Mutating a nanobody against a Paenibacillus PemK/MazF toxin

The nanobody covered a patch of β-strands on a type II toxin-antitoxin system PemK/MazF family toxin from Paenibacillus. The surface combined methionine, valine, isoleucine and aromatic side chains with several lysines, and a loop lay at its edge. All structures and binding outcomes here are predictions, with no experimental affinity data behind them.

Target sequence: MTRSIGTRYCRGDIWVAKFSYYEDPTQYKMRPVIIISNDMLNESDDVIILAPITSARPRNDYDVVIDYWEDAGLDRASCIRVSKLTSFHKTFLKVKIGTLQSTDLESVLRVASSMFV

Starting nanobody: QVQLQESGGGLVQPGGSLRLSCAASGSISDGDVVGWYRQAPGKQREPVAISDNVDLAFYAEPVKGRFTISRDNAQNKVYLQMNSLKPEDTAVYYCWLERKSSFDESWGQGTQVTVSS

Predicted structure:
């Protein structure tokens, strides 16, 4: 089985990253994040575009509920805060913990696209 | 700044268990991220488990359910309990620490774990 170069950071992968919030940029916490940038960009650049995952309830239409959170490697019901889309250097991604199921990823990408139309 | 020293590696049969220990020369504070990485022959160093505080841990997919990271900040120790070991777990295991407010990293020298029948 042949694997392509650069498959380490794939769209839909869930990593734990050292993440700071805009509300308090001096505080860093380890948070699950979802890679949103496509595989070609991820392979060709030192930065990755991602959004944070939270177990808090959705606050608005740009928070995407993860239907298959257990299959994705998460330990509790979670949503993705797509409006907090951020570019991070690959070194901020510490450990891969899972991958979104395709239907959840489709929902995330649809919402992410809608923010720019 | 902080020196890390691993111990507890060795040769073990498949299905066996090992407990790795890591001693830090300085204080480990709440919010400091501690973890374990591993490097198998011919492969890149990869993350295995990380802990943001005593109650929160994240695990790489291949070890989830089998490995448990723990930390004792009072004794400046980090542990990795490895159960149900498989030949693919054979690697040099490195203790790692990253400070809460910065990306200052410390690495141990590594301890060999070999899983072979």
């Amino acid at each position: 089985m042949t694997r392509s170069i650069g498959t380490r950071y794939c769209r839909g992968d869930i990593w734990v990253a050292k993440f700071s919030y805009y509300e308090d940029p001096t505080q860093y916490k380890m948070r699950p994040v979802i890679i949103i940038s496509n595989d070609m960009l991820n392979e060709s650049d030192d930065v990755i575009i991602l959004a944070p995952i939270t177990s808090a309830r959705p606050r608005n239409d740009y928070d995407v509920v993860i239907d298959y959170w257990e299959d994705a490697g998460l330990d509790r019901a979670s949503c993705i805060r797509v409006s907090k889309l951020t570019s991070f250097h690959k070194t901020f991604l510490k450990v891969k913990i899972g991958t979104l199921q395709s239907t959840d990823l489709e929902s995330v990408l649809r919402v992410a696209s809608s923010m720019f139309v | 700044q902080v020196q890390l020293q691993e111990s507890g590696g060795g040769l073990v049969q498949p299905g066996g268990s090992l407990r790795l220990s890591c001693a830090a020369s300085g204080s480990i504070s709440d919010g400091d991220v501690v973890g374990w990485y591993r490097q198998a022959p011919g492969k890149q160093r990869e993350p295995v488990a990380i802990s943001d505080n005593v109650d929160l841990a994240f695990y790489a997919e291949p070890v989830k359910g089998r490995f448990t990271i723990s930390r004792d900040n009072a004794q400046n120790k980090v542990y990795l309990q490895m159960n149900s070991l498989k030949p693919e777990d054979t690697a040099v295991y490195y203790c790692w620490l990253e400070r809460k407010s910065s990306f200052d990293e410390s690495w141990g020298q590594g301890t060999q774990v070999t899983v072979s029948s």

Numbering runs sequentially along each chain and follows no antibody scheme. All mutations were in the nanobody, and each variant was built from and compared with the incumbent, the best design up to that point.

The first variant combined S102A and F103W in CDR3, and its predicted affinity was far lower. Ser102 had hydrogen-bonded through its backbone to target Lys18, while Phe103 lay against target Lys18, Tyr28 and Phe92. The variant had no reliable pose. The larger indole may have crowded the site, but the two mutations could not be judged separately.

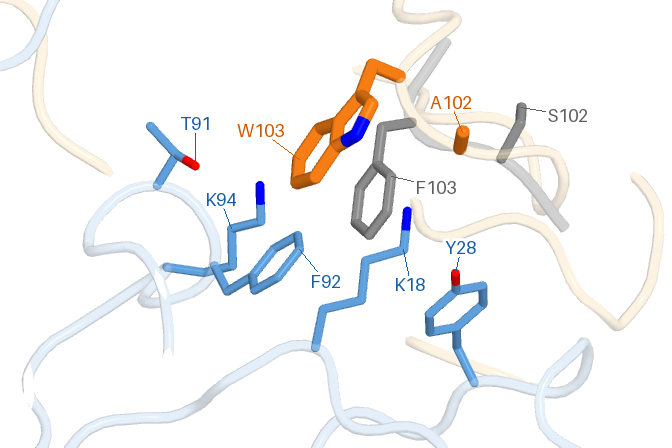
F103W and S102A near target Lys18, Tyr28 and Phe92, with old side chains in gray, new ones in orange and target residues in blue. Throughout, dashed lines are the polar contacts of just the one model drawn; the text goes by what most predictions agree on, which may be fewer bonds.

F58L in CDR2 with E98M in CDR3 was predicted to weaken binding. Phe58 had covered target Val16 and Met30, and Glu98 had formed salt bridges with target Lys18 and Lys94. No dependable pose emerged. Leucine offers less flat surface and methionine cannot pair with lysine, so either loss could have mattered.

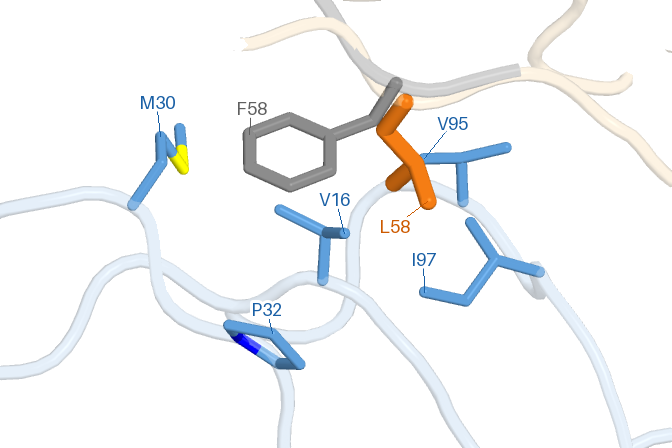
F58L overlaid on the incumbent's pose, near target Val16, Met30 and Ile97.

V33F in CDR1 with F58W was superior by the score and became the incumbent. Val33 had reached only target Met30, whereas Phe33 also met Lys18, Tyr28 and Lys29. Trp58 kept target Val16 and Met30 and added Ile97, and the binder's Ile50 picked up target Lys94. The larger rings plausibly covered more nonpolar surface, including the hydrocarbon stems of the lysines.

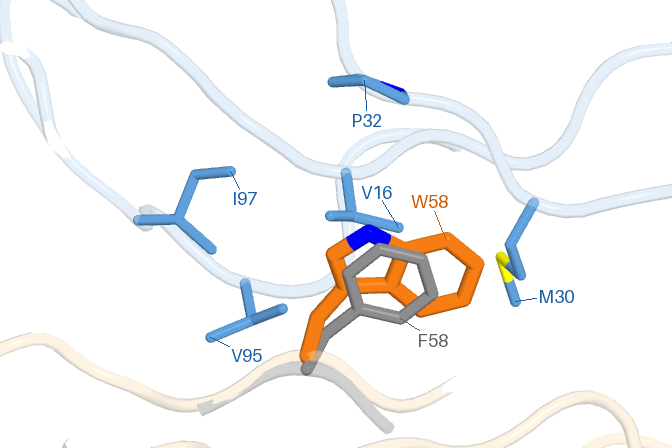
F58W beside target Val16, Met30 and Ile97.

F103P was predicted to be harmless but no improvement, and it was not kept. Proline gave up the ring's packing and only grazed target Lys18. The hydrogen bonds from the binder's Asp52 and Ser102 disappeared, while its Glu105 gained a salt bridge with target Lys94. The ring at 103 seemed dispensable, though the new charge pair may have compensated.

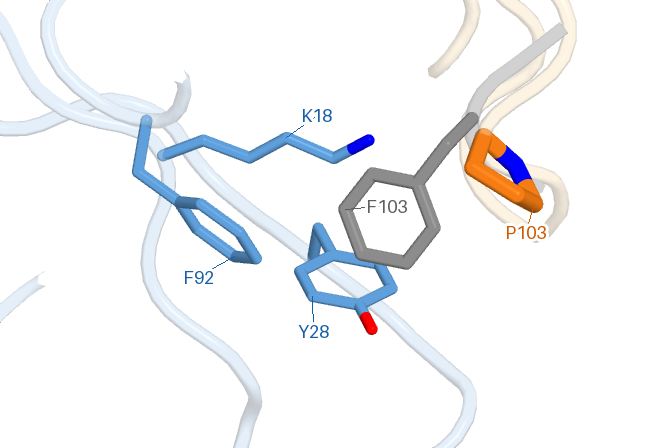
F103P near target Lys18, Tyr28 and Phe92.

D52R in CDR2 was expected to give a much weaker binder. Asp52 had rested against target Met30 and hydrogen-bonded to its backbone, and with arginine the nanobody could not be placed reliably. Since the previous variant had tolerated losing that bond, the likelier cause was arginine's length or its positive charge near the target's lysines.

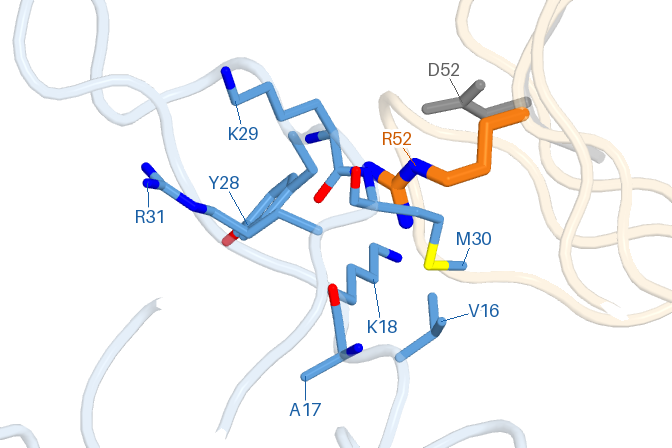
D52R overlaid on the incumbent's pose, near target Lys18, Lys29 and Met30.

Pairing D52Y with W58F was predicted to be very harmful. It replaced the aspartate at the target's Met30 backbone with a bulky ring and shrank the side chain that had reached target Ile97. The pose was uncertain. Crowding at 52 would fit the arginine result, although the smaller ring at 58 may have contributed.

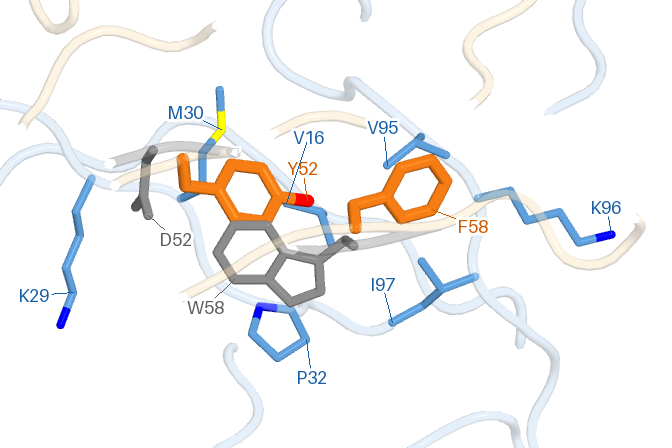
D52Y and W58F overlaid on the incumbent's pose, near target Val16, Met30 and Ile97.

With F33T and I50Y, the latter in CDR2, predicted affinity fell sharply. Phe33 had spanned target Lys18 and Tyr28 through Met30, and Ile50 had sat against target Lys94 and Val95. No trustworthy pose remained. Threonine probably covered too little, and tyrosine may have been too large for the space at 50.

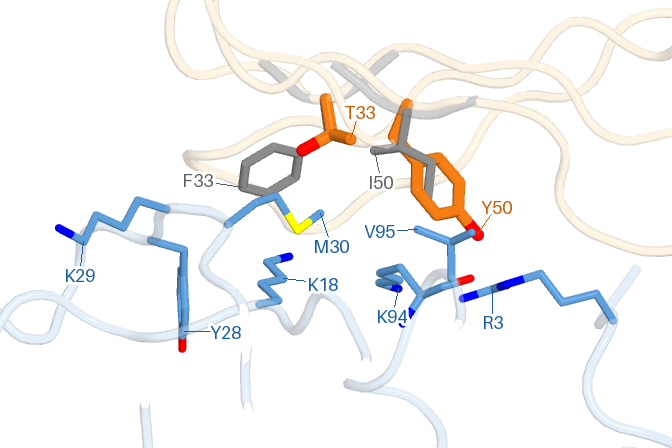
I50Y and F33T overlaid on the incumbent's pose, near target Tyr28, Met30, Lys94 and Val95.

F33I alone was far inferior by the score. Phenylalanine's broad contact around target Tyr28 and Met30 gave way to an uncertain pose. Isoleucine is also hydrophobic, so the flat ring's shape and reach appeared to matter in this background, even though the starting design had docked with valine there.

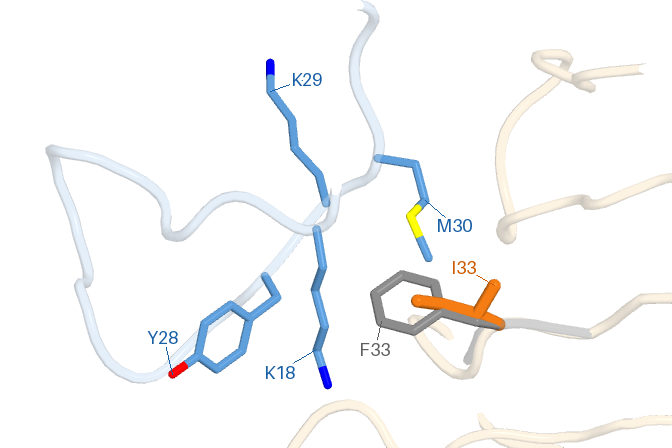
F33I overlaid on the incumbent's pose, near target Lys18, Tyr28, Lys29 and Met30.

I50V with F103S was predicted to strengthen binding, and both were carried forward. Val50 retained target Lys94 and Val95 and added Met30, which the binder's Trp96 now also touched. Ser103 only brushed target Lys18, giving up Tyr28 and Phe92. Trimming these side chains may have let the nanobody settle closer around the methionine, but neither mutation was tested alone.

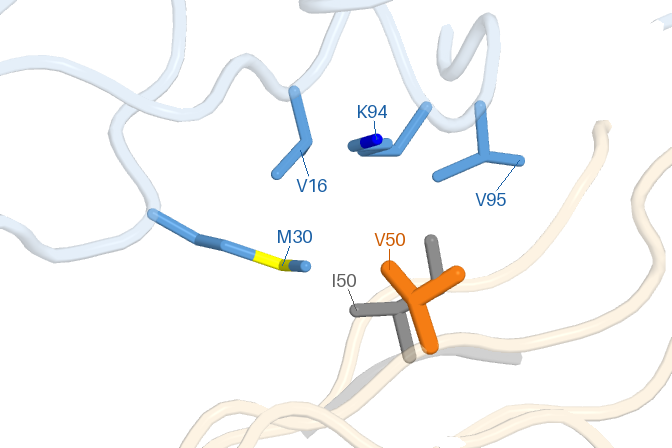
I50V among target Val16, Met30, Lys94 and Val95.

F33M with V50G was predicted to weaken binding greatly. Both original residues had touched target Met30, and the variant yielded no credible pose. Flexible methionine is a poor mimic of a rigid ring, and glycine leaves no side chain to meet target Lys94 and Val95. Either could have undermined the packing.

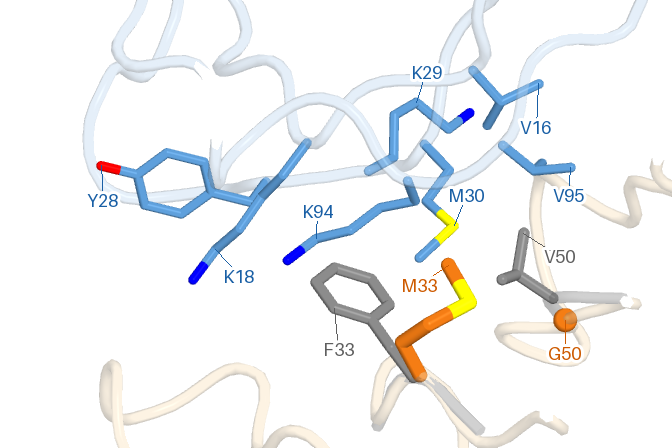
F33M and V50G overlaid on the incumbent's pose, near target Tyr28, Met30, Lys94 and Val95.

The reversion W58F lowered predicted affinity. Phenylalanine still covered target Val16 and Met30 but fell short of Ile97. This isolated a benefit of tryptophan at 58, most likely its longer reach across the hydrophobic patch.

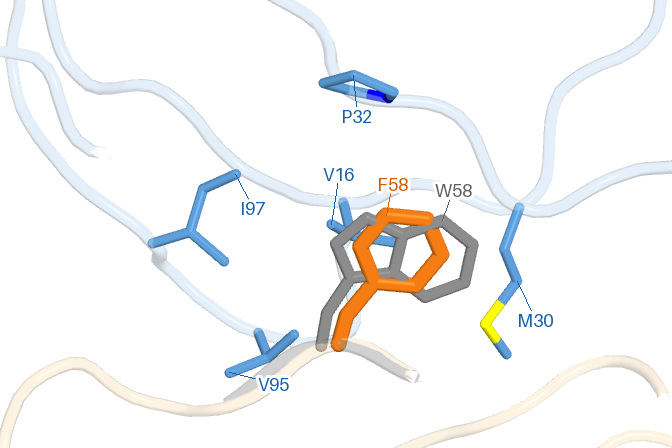
W58F beside target Val16, Met30 and Ile97.

The variant carrying F33Y and D52W was expected to be a far weaker binder. Phe33 and Asp52 had both engaged target Met30, and their replacements could not be positioned with confidence. Tryptophan fitted the pattern of large residues faring badly at 52, though the hydroxyl added at 33 might also have interfered.

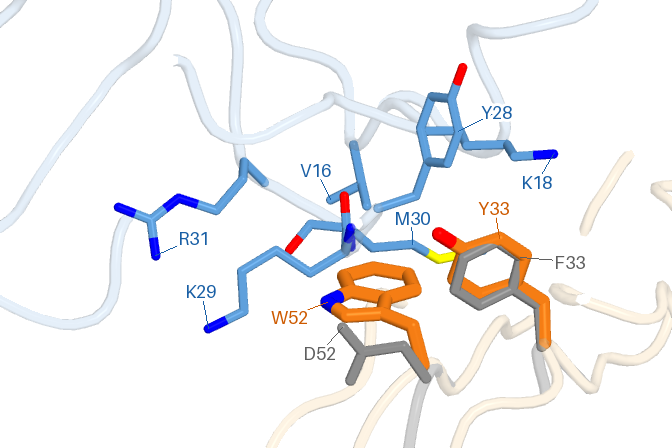
F33Y and D52W overlaid on the incumbent's pose, near target Lys18, Tyr28 and Met30.

Y59R in CDR2 with S102A was predicted to be strongly harmful. Tyr59 had lightly touched target Val95, Lys96 and Ile97, while arginine found no steady partner. Ala102 lost the backbone bond to target Lys18 and merely skimmed that residue and Tyr28.

The pose shifted, and the binder's Pro47 lost target Lys94 while Val50 and Asp52 lost their packing and hydrogen bond, respectively, at Met30. New contacts from the binder's Leu56, Glu98 and Arg99 evidently did not compensate. Both variants containing S102A had fared badly, but each carried another mutation, so the blame remained unassigned.

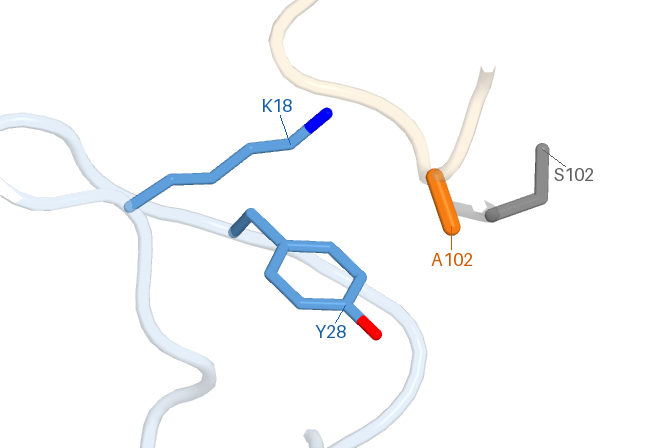
S102A near target Lys18 and Tyr28.

F33Y on its own was inferior by the score. Tyrosine kept target Lys18 and Met30 but lost Tyr28 and Lys29. The binder's Val50 and Trp96 also left target Met30, and Trp58 left Ile97, although Ser103 gained a hydrogen bond to target Lys18. Accommodating the hydroxyl apparently loosened packing well beyond position 33.

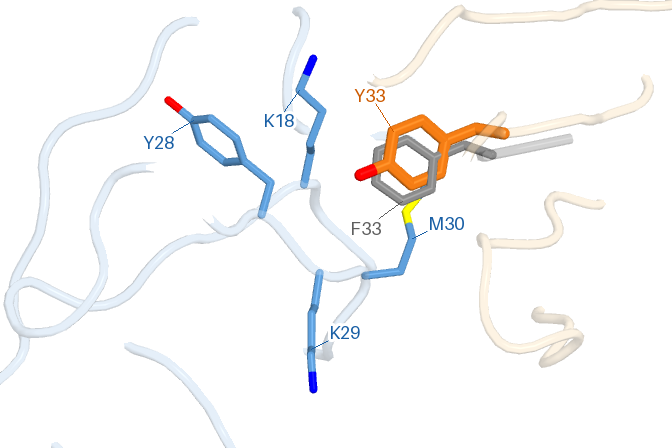
F33Y beside target Lys18, Tyr28, Lys29 and Met30.

D32Y in CDR1 was predicted to be helpful, and this variant became the incumbent. Neither aspartate nor tyrosine made steady contact with the target, and the only contact change was that the binder's Asp52 stopped packing against target Met30. The contacts did not explain the gain. An effect on the loop holding Phe33 was possible but unproven.

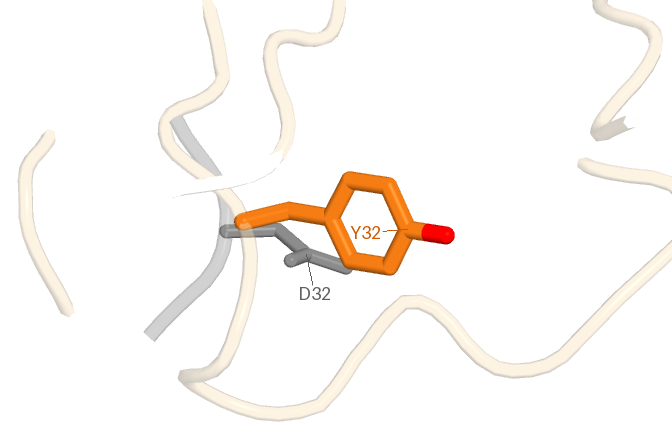
D32Y, with no target residue close enough to be drawn.

R99L with S102T in CDR3 left predicted affinity about unchanged and was not adopted. Leucine, like arginine, only grazed target Lys18. Thr102 lost the backbone bond to that lysine, while the binder's Ser103 gained a hydrogen bond to it, so one polar contact may have stood in for the other.

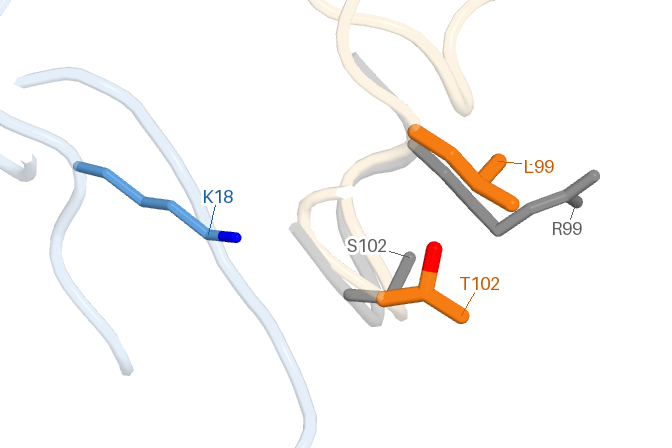
S102T and R99L near target Lys18.

The best design overall carried D32Y, V33F, I50V, F58W and F103S. It was far superior to the start by the score, and its interface was modelled with confidence.

Final nanobody: QVQLQESGGGLVQPGGSLRLSCAASGSISDGYFVGWYRQAPGKQREPVAVSDNVDLAWYAEPVKGRFTISRDNAQNKVYLQMNSLKPEDTAVYYCWLERKSSSDESWGQGTQVTVSS

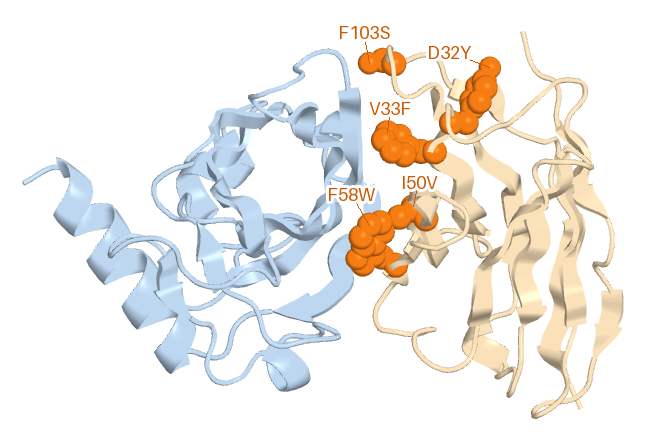
The final complex, with the target in pale blue, the nanobody in pale orange and side chains that differ from the start as orange spheres.

The predictions favored close nonpolar packing around target Met30. In the binder, that meant phenylalanine at 33 to span target Lys18 and Tyr28 through Met30, and tryptophan at 58 to cover Val16 and Met30 and reach Ile97. A small aliphatic residue suited 50, with Trp96 also lying against the methionine, and the short Asp52 hydrogen-bonded to the methionine's backbone. Tyrosine was favored at 32 for reasons that remained unclear, and 103 needed no ring.

Around this core, the best design kept salt bridges from Glu98 to target Lys18 and Lys94, and a backbone bond from Ser102 to Lys18. In the framework, Pro47 lay against target Lys94 and Val95, Glu61 met Ile97 and Gly98, and Lys64 bonded to the Gly73 backbone and paired with Asp75, though these binder positions were never varied.

The predictions argued against isoleucine or tyrosine in place of Phe33, a smaller side chain at 58, and long or bulky residues at 52. On the weaker evidence of paired mutations, they also discouraged threonine or methionine at 33, glycine or tyrosine at 50, arginine at 59, loss of the charge at 98, alanine at 102 and tryptophan at 103.